# Shaping a nanobody against an Oldenlandia protein

A lone glutamate stands out in a site otherwise made of uncharged residues, many of them hydrophobic and set in helices. The site belongs to the target, OLC1v1015554C1 from Oldenlandia corymbosa var. corymbosa, and the binder is a 123-residue nanobody. All structures and changes in binding described here are computed, and none has been checked by experiment.

Target sequence: MKMAMPKFEISFASSAQSVWMLILTLYFLAAGNGSMAVTMDAYLVFIDQPNGQEIMPFAVQILSSVLDSPTAAVKAIEYVQTFTGPGFSAVLTRDQASQLQSQPGVLSVEKTKKFSLD

Starting nanobody: QVQLQESGGGLVQAGGSLRLTCALSERVSGYYMLGWFRQPPGKEREFVASLILSNGFTHYTDSVKGRFTISRDNAENTLYLQMNSLKTEDTAVYYCAALRLSDSRTGPYEDYWGQGTQVTVSS

Backbone model:
Amino acid sequence: MKMAMPKFEISFASSAQSVWMLILTLYFLAAGNGSMAVTMDAYLVFIDQPNGQEIMPFAVQILSSVLDSPTAAVKAIEYVQTFTGPGFSAVLTRDQASQLQSQPGVLSVEKTKKFSLD
Amino acid sequence: QVQLQESGGGLVQAGGSLRLTCALSERVSGYYMLGWFRQPPGKEREFVASLILSNGFTHYTDSVKGRFTISRDNAENTLYLQMNSLKTEDTAVYYCAALRLSDSRTGPYEDYWGQGTQVTVSS
Repeated sequence: MKMAMPKFEISFASSAQSVWMLILTLYFLAAGNGSMAVTMDAYLVFIDQPNGQEIMPFAVQILSSVLDSPTAAVKAIEYVQTFTGPGFSAVLTRDQASQLQSQPGVLSVEKTKKFSLD
Repeated sequence: QVQLQESGGGLVQAGGSLRLTCALSERVSGYYMLGWFRQPPGKEREFVASLILSNGFTHYTDSVKGRFTISRDNAENTLYLQMNSLKTEDTAVYYCAALRLSDSRTGPYEDYWGQGTQVTVSS
């Protein structure tokens, strides 16, 4: 389809509709081309675990500032772990993972290879 | 089994205040998050406010920040929601909930929900 033809000056009523349709099409093309795909990946988040506190409540606290709610935070968490240091795995968008990097108590955020096995 | 019971709802004019109370039938451990949710007419239930018991952190949905305050008393079996500067869009059935947060057995946790209390804000 070649609706982006610059010579869509057919009639005033059709031209107004054509401009409207062209604007809508450019909007959809820009949204499809320039927008980030909403993809979710698993991220391993290492934390500076507060003394005497379990990982899960701290993970929910951290994720609640990045997600819409604490219930979204709980749903996003896949597991908690201590094998390579205190942390948790969460399913997040790239933007959410990026915001998480600046949260107090977060040491690092790393995309896991487990994502490619799904 | 923990039972939760809301009270304090009612009809109030816009700009007014209400204080919701949630009585828990027994003390919950410090591994719980207590929260308030609401269901506006014809809409899905949505998050309002939460309090993580282990560290005292609170979180609010953007639309209620600065107007609503979640707290609990020294008895630890009662959760409150102080609602100030009420707006008509705050009209909903309000629910309290207890969500278990624990490292051990990161498997399923038990959520407990109250029956709900109606809050109606008229203009």

Numbering runs sequentially along each chain, without an antibody scheme. Mutations are always in the binder, whose binding loops are CDR1, CDR2 and CDR3. Each mutant is compared with the parent, the best design up to that point.

## CDR2 along target Gln61 and Ser64

Problem: What does His59Phe do in CDR2?

Solution: Predicted affinity is essentially unchanged, and the parent stays. The histidine rests against target Ser64 and hydrogen-bonds to its backbone. Phenylalanine cannot make that bond but touches target Ser64, Asp68 and Pro70. Elsewhere, binder Phe47 loses target Ser69, and binder Ser102 loses its hydrogen bond to target Glu54. The wider packing may just offset these losses.

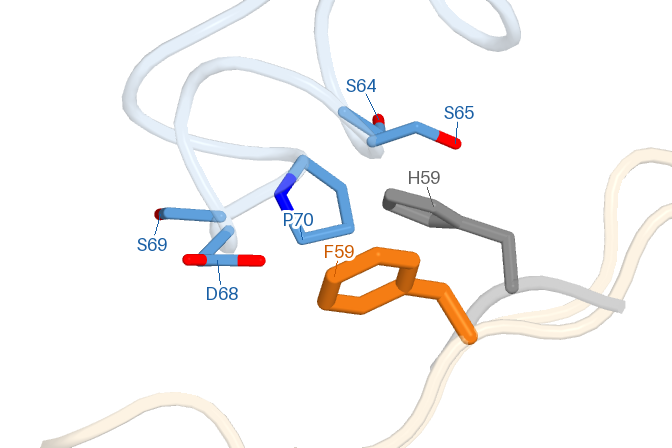
His59Phe near target Ser64, Asp68 and Pro70, with the old side chain gray, the new one orange and target residues blue. Dashes in these pictures mark polar contacts in a single prediction; the discussion ignores those that don't recur across predictions.

Problem: How does Asn55Ile, also in CDR2, affect binding?

Solution: It is expected to enhance affinity and becomes the parent. Asparagine hydrogen-bonds to target Gln53 and Gln61, whereas isoleucine lies against target Pro57, Phe58 and Gln61. The pose shifts, binder Ile52 gains target Pro57, and binder Ser102 gives up its bond to target Glu54. Covering hydrophobic helix surface probably pays more than polar bonds that water can also supply.

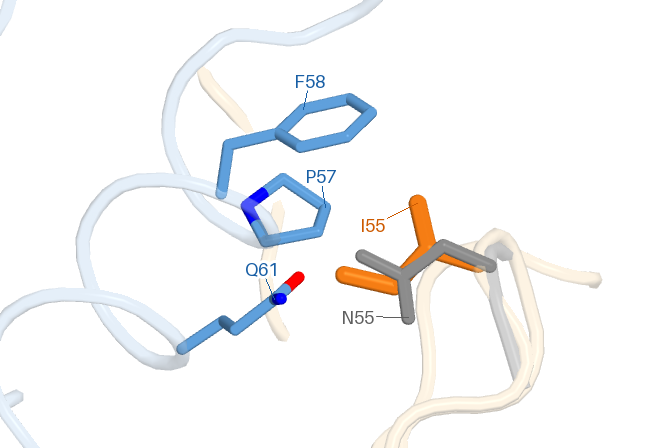
Asn55Ile beside target Pro57, Phe58 and Gln61, with the old binder overlaid on the new pose.

## CDR2 and CDR3 around target Pro57

Problem: What follows from Ser102Leu in CDR3?

Solution: The modelled interaction gets weaker, so serine is kept. Both side chains only graze target Glu54 and Met56, although the pose moves and binder Leu99 picks up target Val74. The contacts do not explain the decline; possibly leucine adds hydrophobic bulk near a charge without finding anywhere to bury it.

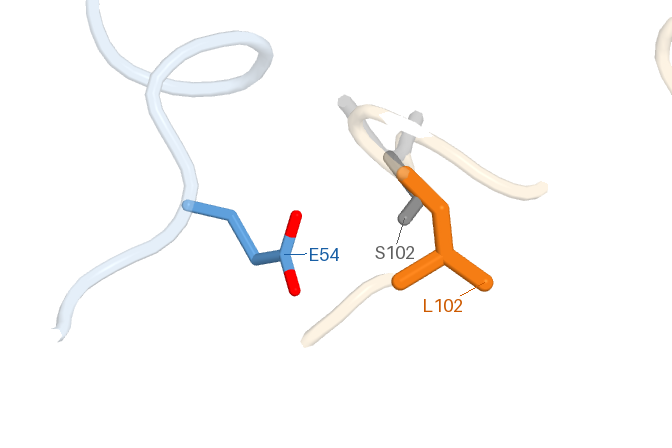
Ser102Leu near target Glu54, with the old binder overlaid on the new pose.

Problem: How does Ile55Pro fare in CDR2?

Solution: Predicted affinity decreases sharply, and isoleucine stays. In the parent it covers target Pro57, Phe58 and Gln61, but the mutant cannot be placed reliably on the target. Proline is also nonpolar, yet it has less reach and restricts the backbone, which may distort the loop.

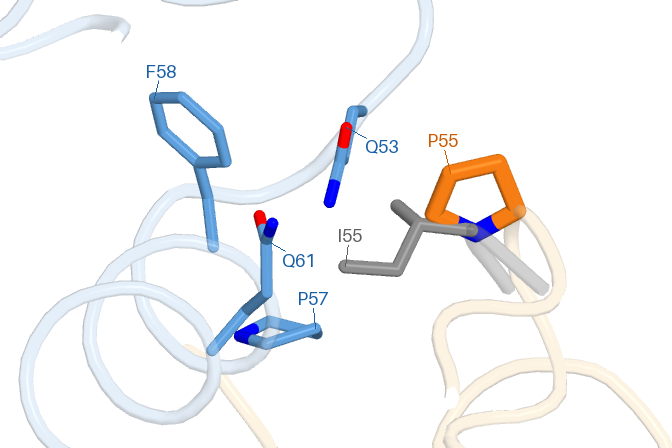
Ile55Pro with target Gln53, Pro57, Phe58 and Gln61.

Problem: What is the effect of Leu101Phe in CDR3?

Solution: This mutant underperforms badly in silico and is dropped. Leucine nestles against target Met56, Pro57 and Val60, while phenylalanine yields no dependable model of the complex. Both are hydrophobic, so shape is the likely issue: a broad, rigid ring may not fit where a branched chain does.

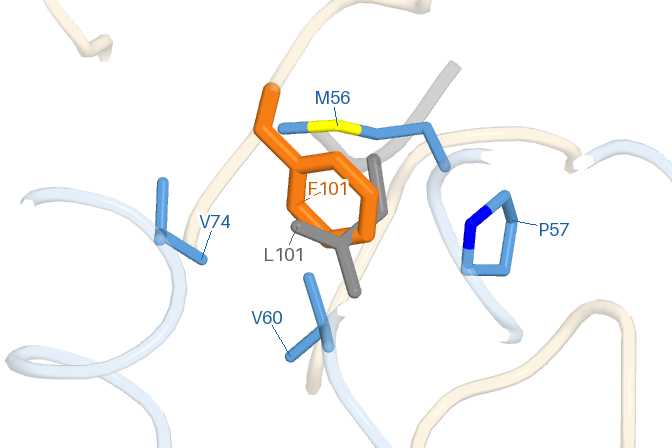
Leu101Phe among target Met56, Pro57, Val60 and Val74.

Problem: What happens with Ile52Phe in CDR2?

Solution: It is expected to reduce affinity greatly, and the parent is retained. Isoleucine sits against target Pro57, Val60 and Gln61, sharing part of that surface with binder Leu101. The mutant's position is uncertain, so crowding by the ring is only an inference.

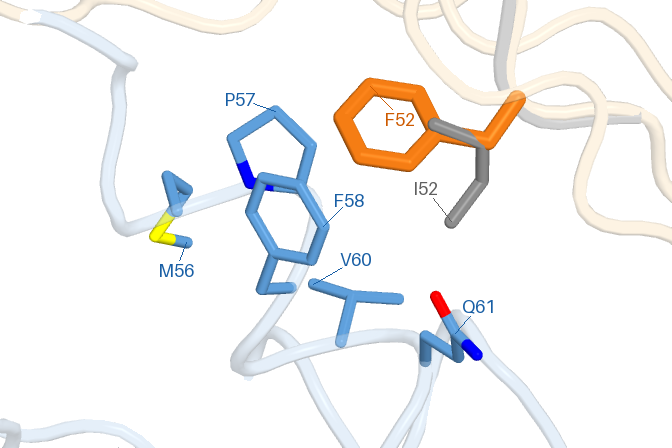
Ile52Phe near target Pro57, Val60 and Gln61, with the mutant overlaid on the parent's pose.

Problem: And what of Ile52Ser at the same position?

Solution: Again the modelled interaction gets much weaker, with no trustworthy pose, and isoleucine remains. Small, polar serine would leave the same helix surface poorly covered. Together, the two substitutions suggest that this spot needs a nonpolar side chain of moderate size.

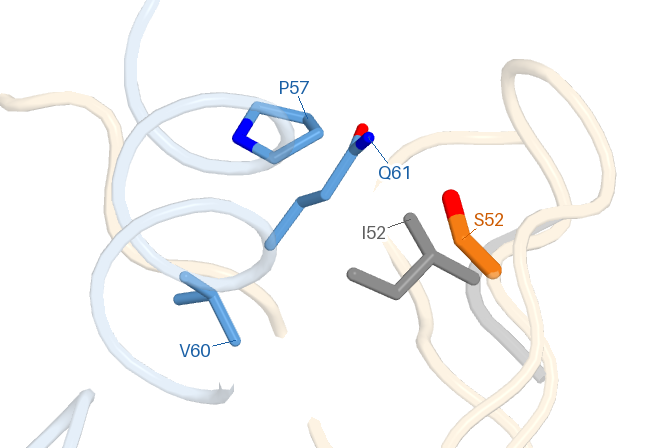
Ile52Ser near target Pro57, Val60 and Gln61, with the mutant overlaid on the parent's pose.

Problem: What does Ser54Asn change in CDR2?

Solution: Predicted affinity falls steeply, so the mutation is discarded. Serine merely brushes target Pro57, and the mutant has no well-defined placement. So light a contact does not account for the loss. Serine may instead help shape the loop between binder Ile52 and Ile55, or occupy a space too tight for asparagine.

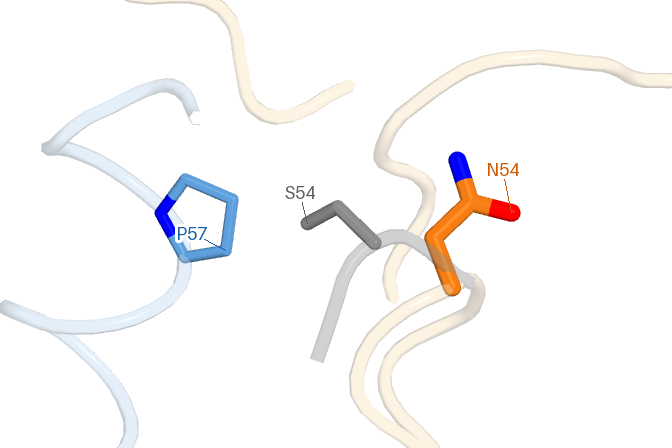
Ser54Asn next to target Pro57.

## CDR3 at target Glu54

Problem: How does the binder respond to Asp103Ser in CDR3?

Solution: A large reduction in affinity is expected, and aspartate stays. It contacts target Glu54, Ile55 and Val80, and its own backbone hydrogen-bonds to that glutamate. Its side chain also bonds to the backbone of target Ile55 and Met56. Serine would remove the like-charge repulsion with target Glu54 but is probably too short to maintain this network; no reliable pose emerges.

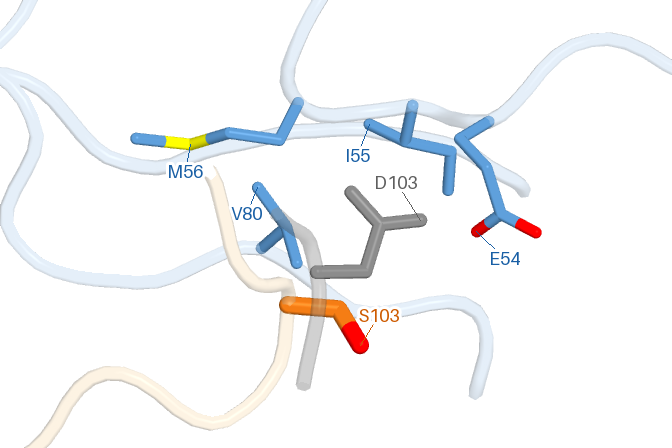
Asp103Ser with target Glu54, Ile55, Met56 and Val80.

Problem: How does Asp103Asn compare with the parent?

Solution: It underperforms in silico, though less severely than the serine mutant, and is set aside. Asparagine keeps roughly the shape of aspartate without the charge, yet its placement is also uncertain. A carboxylate accepts hydrogen bonds from backbone NH groups more effectively than an amide, which may outweigh the nearby negative charge of target Glu54.

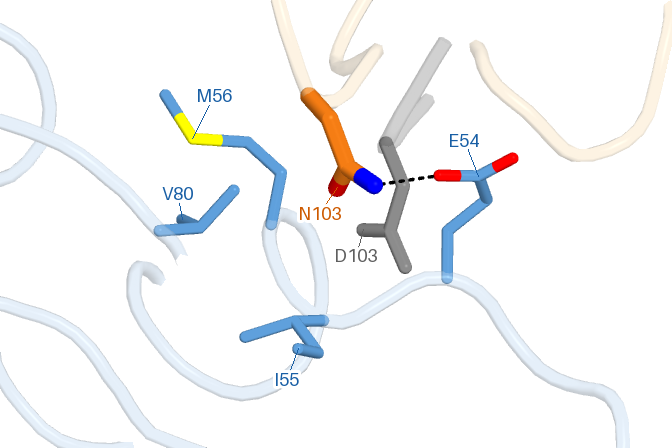
Asp103Asn with target Glu54, Ile55, Met56 and Val80.

## The loops across the wider interface

Problem: What comes of Phe57Asn + Thr106Val + Gly107Arg, spanning CDR2 and CDR3?

Solution: Predicted affinity decreases markedly, and the set is rejected. Binder Phe57 lies on target Gln61 and Ser64, while binder Thr106 and Gly107 have no lasting contact with the target. The mutant gives no credible pose. Replacing a flexible glycine could disturb CDR3, but this mutant alone cannot assign the blame.

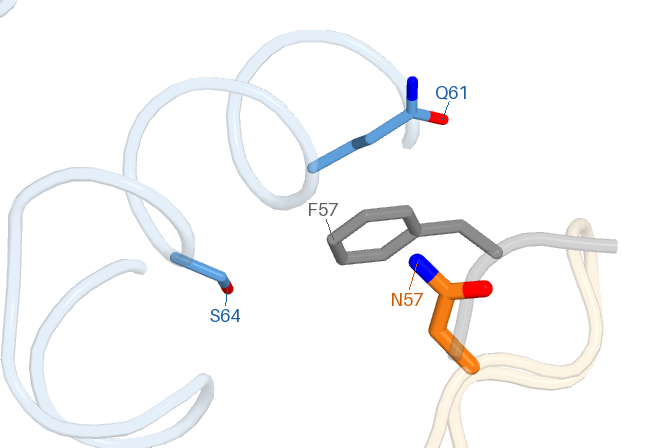
Phe57Asn beside target Gln61 and Ser64.

Problem: What does Tyr31Asn + Leu99Ile + Tyr109Val do across CDR1 and CDR3?

Solution: The combination outperforms the parent in silico and replaces it. Binder Tyr31 leans on target Glu54, which asparagine hardly reaches. Binder Leu99 only skims target Thr71 and binder Tyr109 has no stable contact, whereas the new isoleucine and valine both meet target Val74. The pose adjusts, and binder His59 leaves target Ser64. Compact branched side chains plausibly suit the valine surface, but no single mutation can be credited.

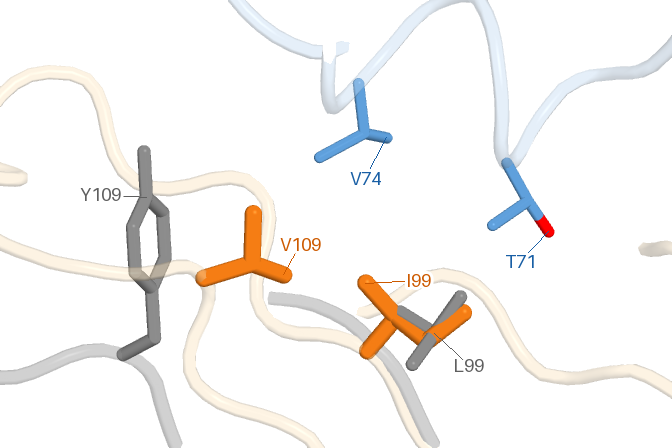
Tyr109Val and Leu99Ile near target Thr71 and Val74, with the old binder overlaid on the new pose.

Problem: Where does Phe57Tyr + His59Tyr + Arg105Glu, in CDR2 and CDR3, lead?

Solution: The modelled interaction gets far weaker, and the parent stands. Binder Tyr57 keeps target Gln61 but loses Ser64. Binder Tyr59 retains the histidine's contact with target Pro70, adds Ser64 and Ser69, and hydrogen-bonds to the backbone of target Asp68. Binder Arg105 bonds to the backbone of target Ile77, while glutamate there makes no persistent contact. That lost bond and the charge reversal may outweigh the added packing, though the effects are not separated.

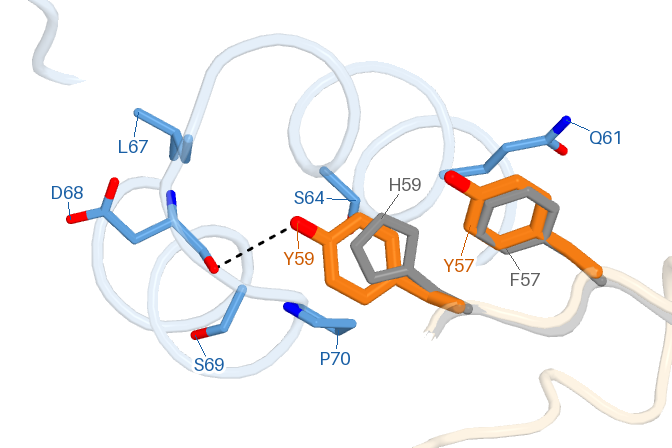
His59Tyr and Phe57Tyr along target Gln61, Ser64, Asp68, Ser69 and Pro70.

Problem: How does Ile52Pro + Ser54Asp + Leu101Phe fare in the same two loops?

Solution: It is expected to reduce affinity heavily and is not carried forward. In the parent, binder Ile52 and Leu101 both cover target Pro57 and Val60, the leucine also reaches target Met56, and binder Ser54 skims the proline. The mutant's binding mode is unresolved. Leu101Phe alone was very unfavorable in an earlier parent and might suffice, although the other two mutations could contribute.

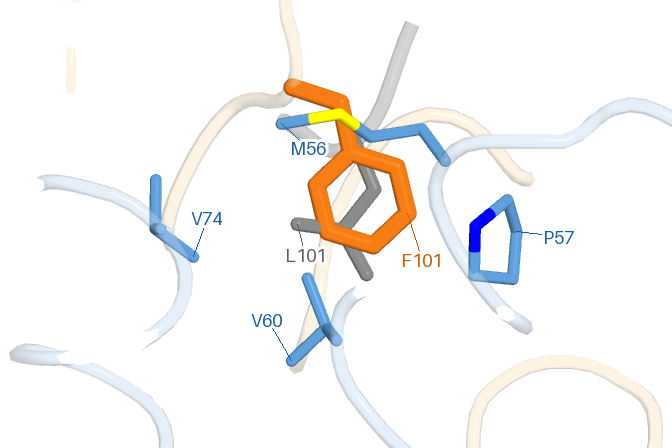
Leu101Phe among target Met56, Pro57, Val60 and Val74, with the mutant overlaid on the parent's pose.

Problem: What does Thr106Val do on its own in CDR3?

Solution: Predicted affinity holds about level, and threonine is kept. Neither residue engages the target consistently. Swapping a hydroxyl for a methyl preserves the branched shape, and this position appears indifferent to the difference.

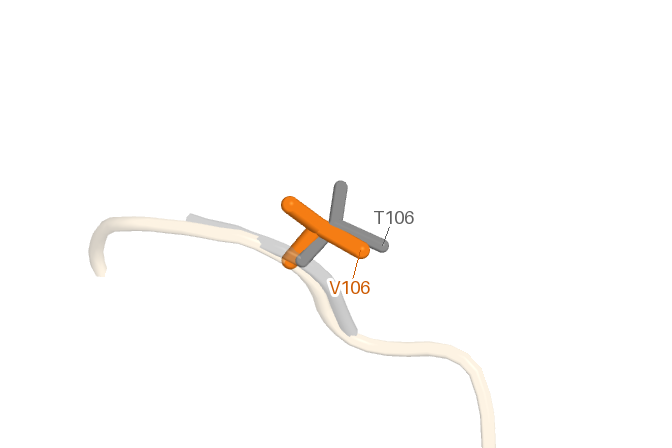
Thr106Val, with no target residue close enough to be drawn.

Problem: What does Phe57Asn do on its own in CDR2?

Solution: Predicted affinity increases, and this mutant becomes the parent. Phenylalanine contacts target Gln61 and Ser64, whereas asparagine touches only the glutamine. Binder His59 regains target Ser64 and binder Arg105 now lies against target Val74, while binder Ile52 loses target Val60. A smaller polar residue may suit this polar stretch and let its neighbors settle. With Thr106Val neutral, suspicion for the earlier loss from Phe57Asn + Thr106Val + Gly107Arg falls on Gly107Arg, though the parent differed and that mutation was never tested alone.

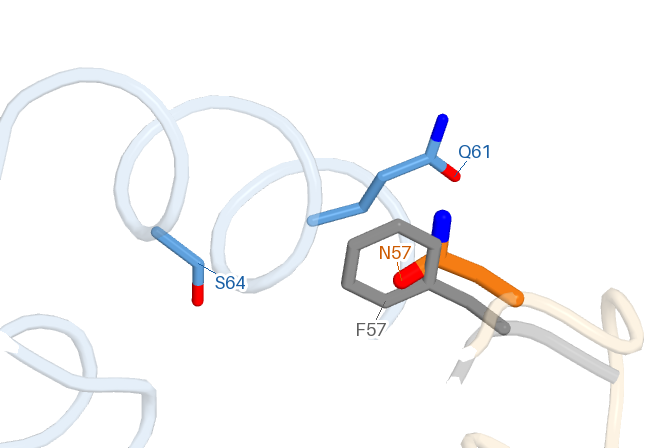
Phe57Asn beside target Gln61 and Ser64.

## The interface as a whole

The best design carries Tyr31Asn + Asn55Ile + Phe57Asn + Leu99Ile + Tyr109Val. It far outperforms the start in silico, with moderate confidence in the modelled interface.

Final nanobody: QVQLQESGGGLVQAGGSLRLTCALSERVSGNYMLGWFRQPPGKEREFVASLILSIGNTHYTDSVKGRFTISRDNAENTLYLQMNSLKTEDTAVYYCAAIRLSDSRTGPVEDYWGQGTQVTVSS

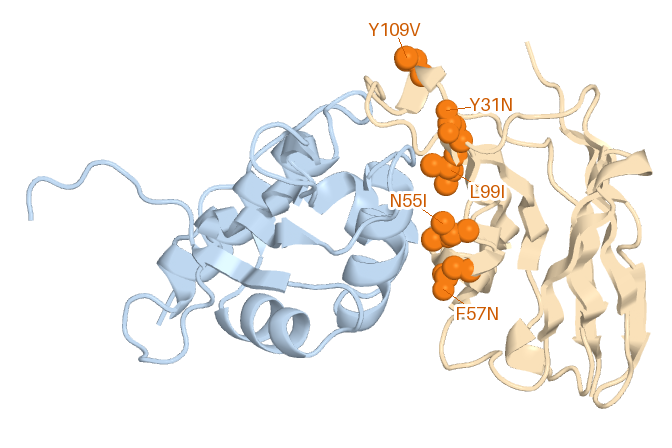
The final complex, with the target pale blue, the binder pale orange and side chains that differ from the start as orange spheres.

The predictions favor medium-sized aliphatic side chains on the target helix around Pro57, supplied by binder Ile52, Ile55 and Leu101. They also favor aspartate at binder position 103, bonding to the backbone of target Ile55 and Met56 despite the adjacent Glu54. Serine is preferred at binder positions 54 and 102, the latter hydrogen-bonding to target Glu54 in the final model, and asparagine at binder position 57, facing target Gln61.

Binder Met33, Phe47 and His59 cover target Pro70, binder Phe37 meets target Thr71, and binder Arg105 meets target Val74. Binder Asn31, Ile99 and Val109 are favored only as a group, and none is a steady contact in the final model.

In the binder, the predictions argue against phenylalanine at 52 or 101, serine at 52, proline at 55, the larger residues tried at 54 and 102, and serine or asparagine at 103. More tentatively, they support leaving Arg105 and Gly107 in place.